Q: What is the target, and where is its site?

A: It is the protein arginine methyltransferase NDUFAF7 from a flowering plant, or possibly one domain of it. The site spans helices and adjoining loops. Every structure and binding outcome here is computed, not measured.

Q: The target sequence is: MQAIRKHKFVHILDDPGSADLSAYVDFAAIKHSAMEASDDISVHGPMTQSQLLGSLGINFRVEALMQNCDEKQAESLRTGYWRLVGDGEAPFWEGPDDQTPIGMGSRYLAMAIVNKKQGSPVPF

The starting antibody Fv is: VH: QVQLVQSGSELKKPGASVRISCKASGYTFTSYSINWVRQAPGQGLEWMGWIKVRSGNPTYAQAFTGRFVFSLDTSVNTAYLQINSLEAGDTAVYYCARAKGYEPDSFDYWGQGTLVTVSS VL: QSALTQPPSASGSPGQSVTISCTGTSSYSISKGPVSWYQQHPGSAPKLIIYENSKRPSGVPDRFSGSKSGNTASLTVSGLQAEDEADYYCSSLVFLTTLVFGGGTKLTVL

Structure prediction before any mutation:
């Protein structure tokens, strides 16, 4: 578990409620616990953030928005898109080189836990 | 120092398959994508697609959606390109390359290339 | 056909400047996408020399400069040296997600 305040790592107990908390998720354990809890639920995924957003059409939406804006606005939309779905180094990072953020596209995952009667949720 | 080292040249007959390896070192392999680029003799560069190393998810350029397969073995920091049902037109140098940033628009490190020759 | 148009050749004398163009087509506009440039000597892999239209990787001399205006990107090589004789390729992401290369320009140092 780690805490982030103003783009810096801080101690997790330092001034509770003043920082954003994050933790790694054990999707295998979540899936196991959900399936043990009820026979009436189904678990879908996980899939990457890039797969989730891509299957929901984010690239087509961003492309359409870029058609109606100037080059500076289009750059903002394009770079924002790739921050969400891309891998690799953060080009804007000004902190220590050994702490350079890596993109969210493959590092963040999504899972759906639904009632079996609903069938597979979109876009799983 | 970042390196991508590819397997050696291949001489194949039409209808055969080939698998090219690309071993990465000097960086966290799972943090970057690997792209594949083809260059036929005397011709320009052609983007074939990429694979996201952390997830193993490939994306192929439209011309390469059939006989070409990207794969990985992350235990040995290696990406693979397999070409099935080889044709004479597959004769080319094949490069692997690492995308630099979030946006996979630039390749900062390249393998040395692997020549595949398809001849009767 | 290549998706981006480059002149097939360019030339200059040592010490001079040469500019190589890279133009998108009606189908493949580069006006809203980033442009990269690669240098390739015979028998060698391409080397990245410009990314994000105008940025140089570490170790690339500042006599290599890039720019983009509308649908045309330019690579300028100033103070030409013999080792600059190579093939030069532009590339861009078009349609947000599709990577394309230009056809390449053979630069000759006279």

With H: and L: marking the antibody's heavy and light chains, target residues unprefixed, and each chain numbered sequentially, what does H:G101R + H:E103Q + L:T97V do?

A: It gives a large predicted loss. In the starting design, H:G101 sits beside the D87–E89 loop, H:E103 forms a salt bridge with R78, and L:T97 rests against Y81 and W82. The mutant cannot be placed reliably, so crowding at the glycine and loss of the charge pair are only possible causes.

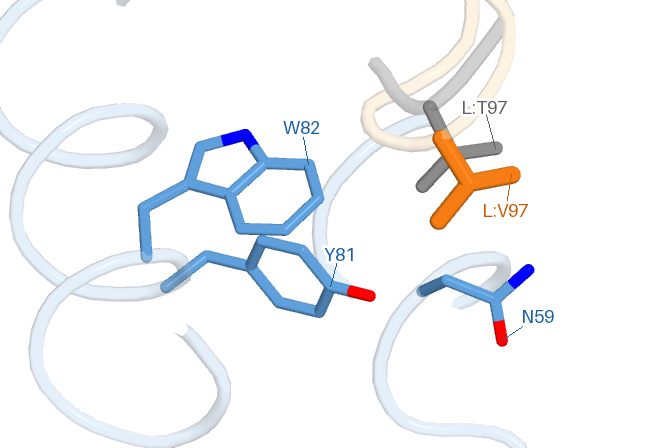
L:T97V is overlaid on the earlier pose near N59, Y81 and W82, with the old side chain gray, the new orange and target residues blue. Each close-up shows one of several predicted models, with close polar atoms joined by dashes; only those that persist from model to model count as bonds in the text.

Q: What about H:S31V + H:R54K + L:L93W?

A: It underperforms in silico. Originally, H:S31 makes a backbone hydrogen bond with G88, H:R54 touches S106, and L:L93 meets W82. The bulkier valine or tryptophan may fit poorly, but there is no dependable pose to check.

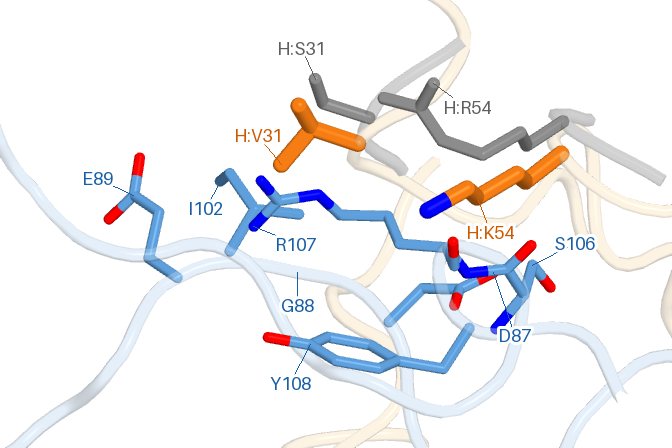
H:S31V + H:R54K is overlaid on the earlier pose near G88, I102 and S106.

Q: And H:R54V + H:G101F + H:Y102L?

A: It is far less likely to bind, by the model. H:Y102, in CDR-H3, normally nestles among W82, R83 and loop residues including P91 and I102, with backbone hydrogen bonds to D87 and E89. The new contacts are uncertain, and no single swap can be blamed.

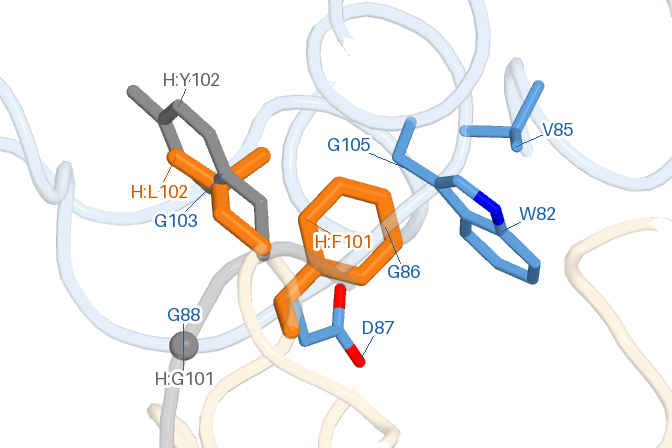
H:G101F + H:Y102L is overlaid on the earlier pose near W82, D87 and G88.

Q: How does H:G101N + H:Y102F fare?

A: The predicted loss is large. Phenylalanine keeps the aromatic ring, so suspicion falls on replacing glycine, which allows backbone angles that most residues resist. Without a trustworthy pose, that remains an inference.

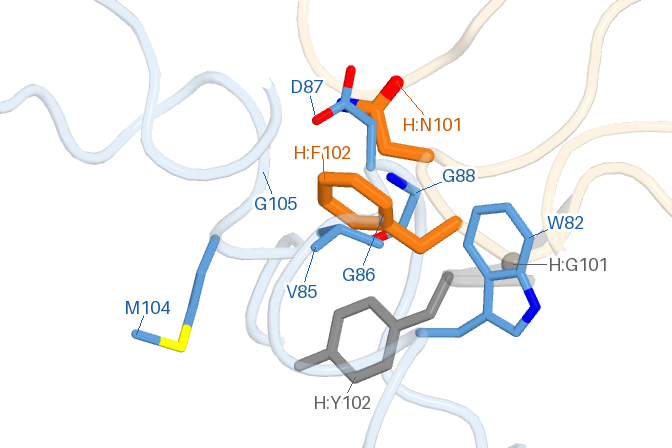
H:G101N + H:Y102F is overlaid on the earlier pose near W82, G86 and D87.

Q: What happens with H:K52N + H:G101V?

A: It underperforms badly in silico. H:K52 ordinarily touches S50 and hydrogen-bonds to the V85 backbone. Asparagine may not reach that far, and branched valine may strain CDR-H3, though the mutant's placement is unresolved.

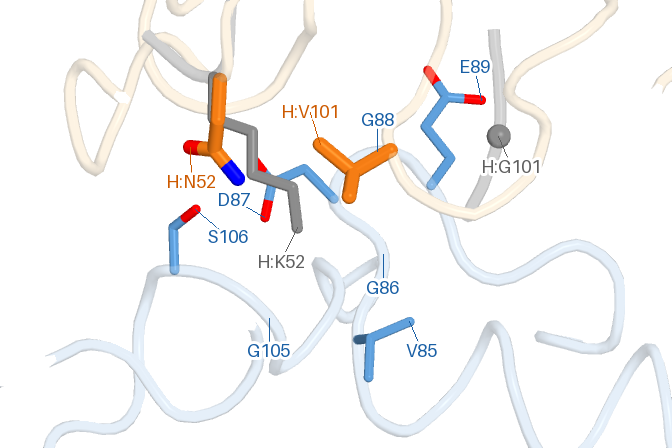
H:K52N + H:G101V is overlaid on the earlier pose near V85, D87 and E89.

Q: And H:Y102D + H:E103T?

A: It is less likely to bind, by the model. Aspartate still touches W82 and bonds to the D87 backbone, but brings its negative charge close to that of D87. Threonine gives up the R78 salt bridge. The antibody shifts, gaining bonds to E71 while CDR-H1 loses those to G88 and E89. Poorer charge matching plausibly contributes.

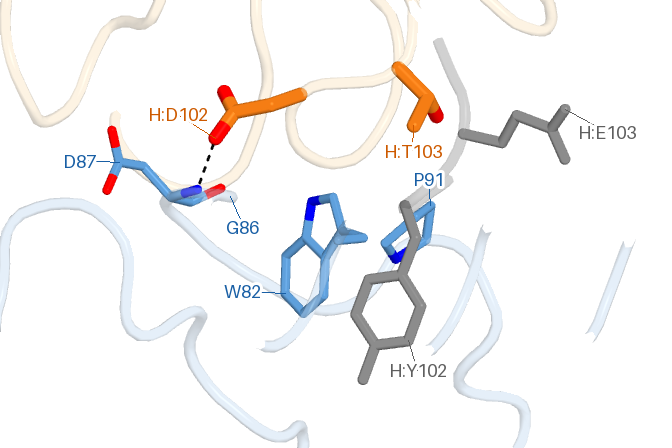
H:Y102D + H:E103T appears near W82, D87 and P91, with the old binder overlaid on the new pose.

Q: What of H:G101F + H:Y102F?

A: This is a predicted loss, with no reliable pose. Every mutant replacing H:G101 has fallen behind, suggesting a need for smallness or flexibility there, although that position never changes alone.

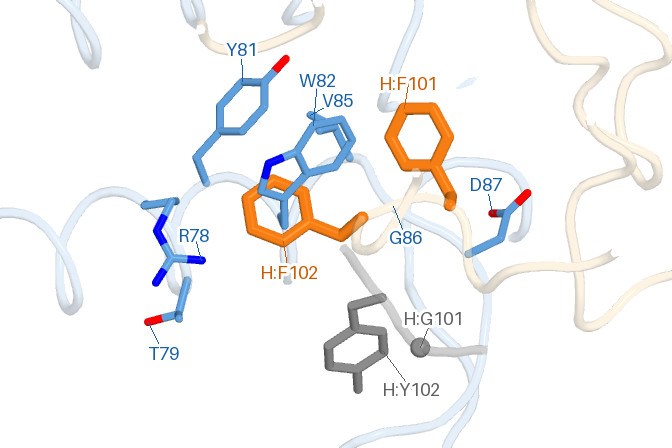
H:G101F + H:Y102F is overlaid on the earlier pose near W82, V85 and D87.

Q: How about H:W50Y + H:S55Q + H:Y102L?

A: It outperforms the start in silico and becomes the best design so far, so these swaps carry forward. H:Y50 keeps the contact with W82. Where serine only grazed the target, the longer H:Q55 hydrogen-bonds to S50, D87 and the V85 backbone, and the backbones of H:V53 and H:R54 now bond to D87. H:L102 retains hydrophobic contact with W82 and I102 but drops the tyrosine's backbone bonds, and H:Y32 lets go of G88 and E89. Better CDR-H2 anchoring may outweigh those losses, though no swap is isolated.

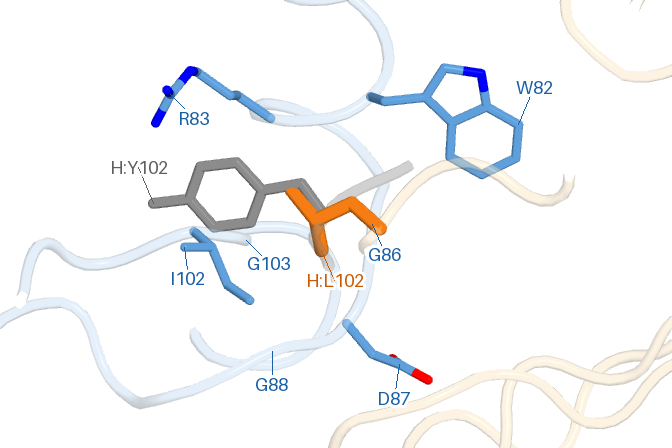
H:Y102L is shown among W82, G86, D87 and I102.

Q: What does H:Y50F + H:K52M + H:E103L do?

A: The prediction is essentially unchanged, and the swaps are not kept. H:F50 still meets W82, while methionine loses the lysine's hydrogen bonds to S50 and V85. Leucine lies against R78 and W82 without the salt bridge. That retained packing, and a new bridge from L:K68 to E71, may compensate.

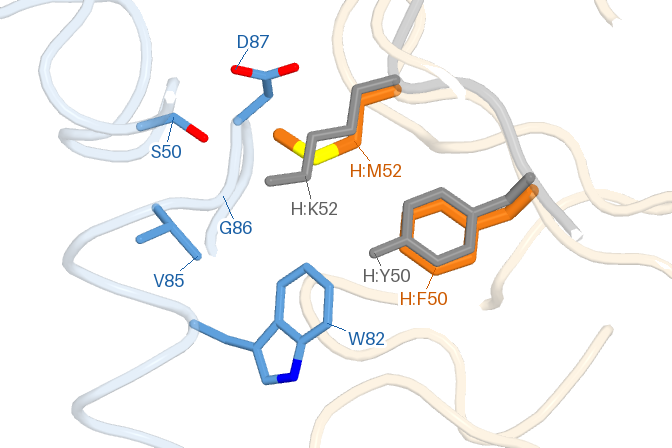
H:Y50F + H:K52M is shown with S50, W82 and V85.

Q: And H:S31K + H:L102D?

A: A large predicted loss follows. H:K31 trades contact with G88 for a salt bridge to E89, but H:D102 leaves W82 and I102, touching only D87. The pose moves, and H:Y50 and H:K52 also lose W82. A carboxylate seems ill suited to this hydrophobic spot beside an acidic loop.

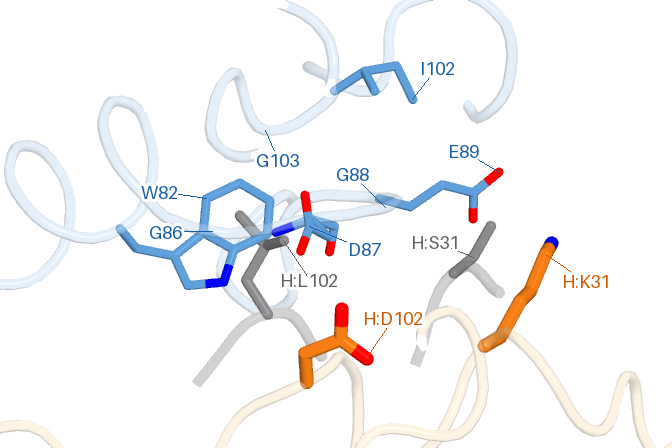
H:S31K + H:L102D is shown with W82, D87, E89 and I102.

Q: What about H:Q55S + H:L102Y + H:E103Q?

A: It underperforms the best design so far in silico. Serine loses the glutamine's hydrogen bonds, and the neighboring backbone bonds to D87 disappear. Tyrosine regains its backbone bond to E89, while H:Q103 holds R78 through a hydrogen bond instead of a salt bridge. Looser CDR-H2 anchoring is one plausible cause.

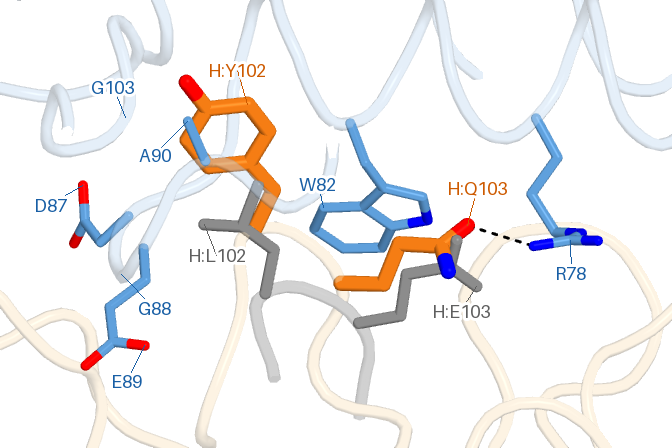
H:L102Y + H:E103Q is shown with R78, W82 and E89.

Q: How does H:Q55H + H:L102N + H:P104V do?

A: By the model, it is much less likely to bind. It alters the glutamine bonded to S50 and D87, plus two residues lying against W82. Polar asparagine may suit that surface poorly, and losing proline may loosen CDR-H3, but the new arrangement is unknown.

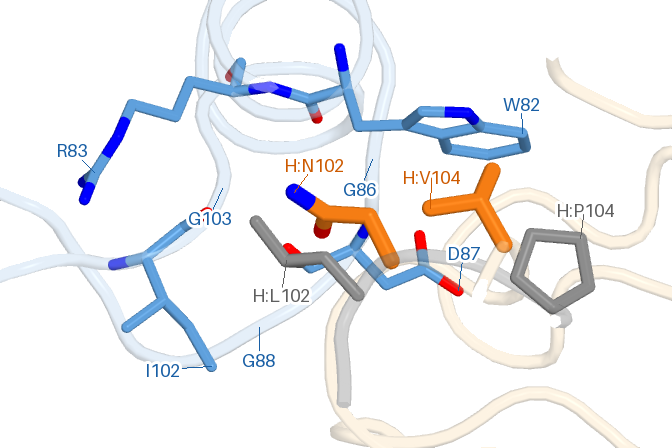
H:L102N + H:P104V is overlaid on the earlier pose near W82, D87 and I102.

Q: And L:F95K + L:L96I?

A: It brings a predicted gain and becomes the best design so far. Phenylalanine only brushed E63, whereas lysine settles against it, a sensible charge match although no salt bridge appears. Isoleucine keeps V62, R78 and Y81, gives up N59 and M66, and adds a backbone hydrogen bond to E63. Elsewhere, H:R54 gains a salt bridge to E89 and H:Q55 loses its hydrogen bonds. Either swap, or both, could be responsible.

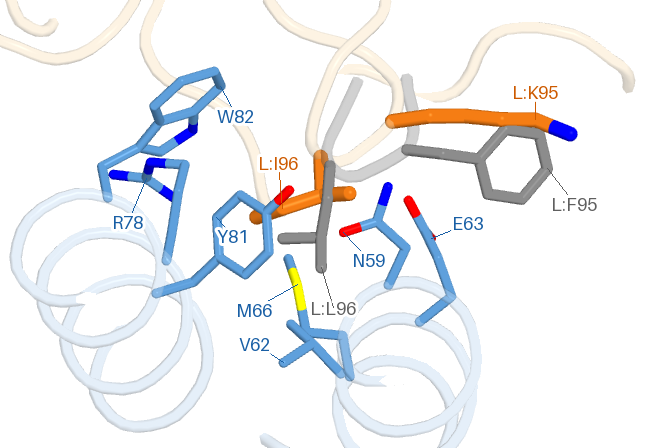
L:F95K + L:L96I is shown with V62, E63, Y81 and W82.

Q: What comes of H:Y32H + H:Q55Y + H:E103G?

A: It underperforms heavily in silico. Beforehand, H:Y32 bonds to D97 and touches T100 and P101, H:Q55 makes only glancing contact, and H:E103 engages R78 and W82. Glycine would remove the packing that leucine preserved there, but no credible pose confirms this explanation.

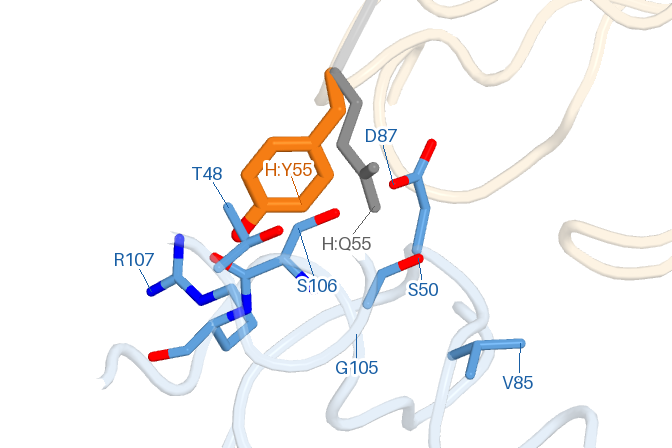
H:Q55Y is overlaid on the earlier pose near S50, D87 and S106.

Q: Which design is best overall?

A: It carries H:W50Y + H:S55Q + H:Y102L + L:F95K + L:L96I. By the model, it is far more likely to bind than the start, with moderate confidence in its interface.

Its sequence is: VH: QVQLVQSGSELKKPGASVRISCKASGYTFTSYSINWVRQAPGQGLEWMGYIKVRQGNPTYAQAFTGRFVFSLDTSVNTAYLQINSLEAGDTAVYYCARAKGLEPDSFDYWGQGTLVTVSS VL: QSALTQPPSASGSPGQSVTISCTGTSSYSISKGPVSWYQQHPGSAPKLIIYENSKRPSGVPDRFSGSKSGNTASLTVSGLQAEDEADYYCSSLVKITTLVFGGGTKLTVL

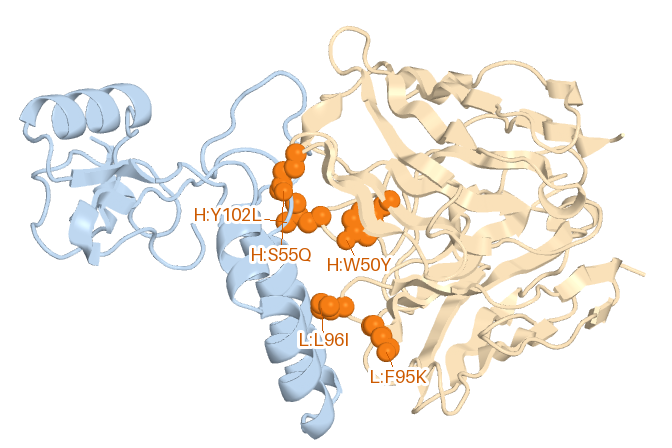
The final complex shows the target pale blue, the binder pale orange and the changed side chains as orange spheres.

Q: What does this target want from a binder?

A: The predictions favor aromatic and aliphatic packing around Y81 and W82, supplied by H:Y50, H:L102, H:P104, L:I96 and L:T97. They favor hydrogen-bond donors and positive charges facing the V85–E89 loop, notably H:K52 and H:R54, and lysines at L:K95 and L:K68 near E63 and E71. H:Q55 arrives with a gain, but its contacts do not last. H:E103 pairs with R78, though its packing may matter as much as its charge. With the caveat that swaps always come in groups, the predictions argue against replacing H:G101, shrinking H:E103, or putting aspartate or asparagine in place of H:L102.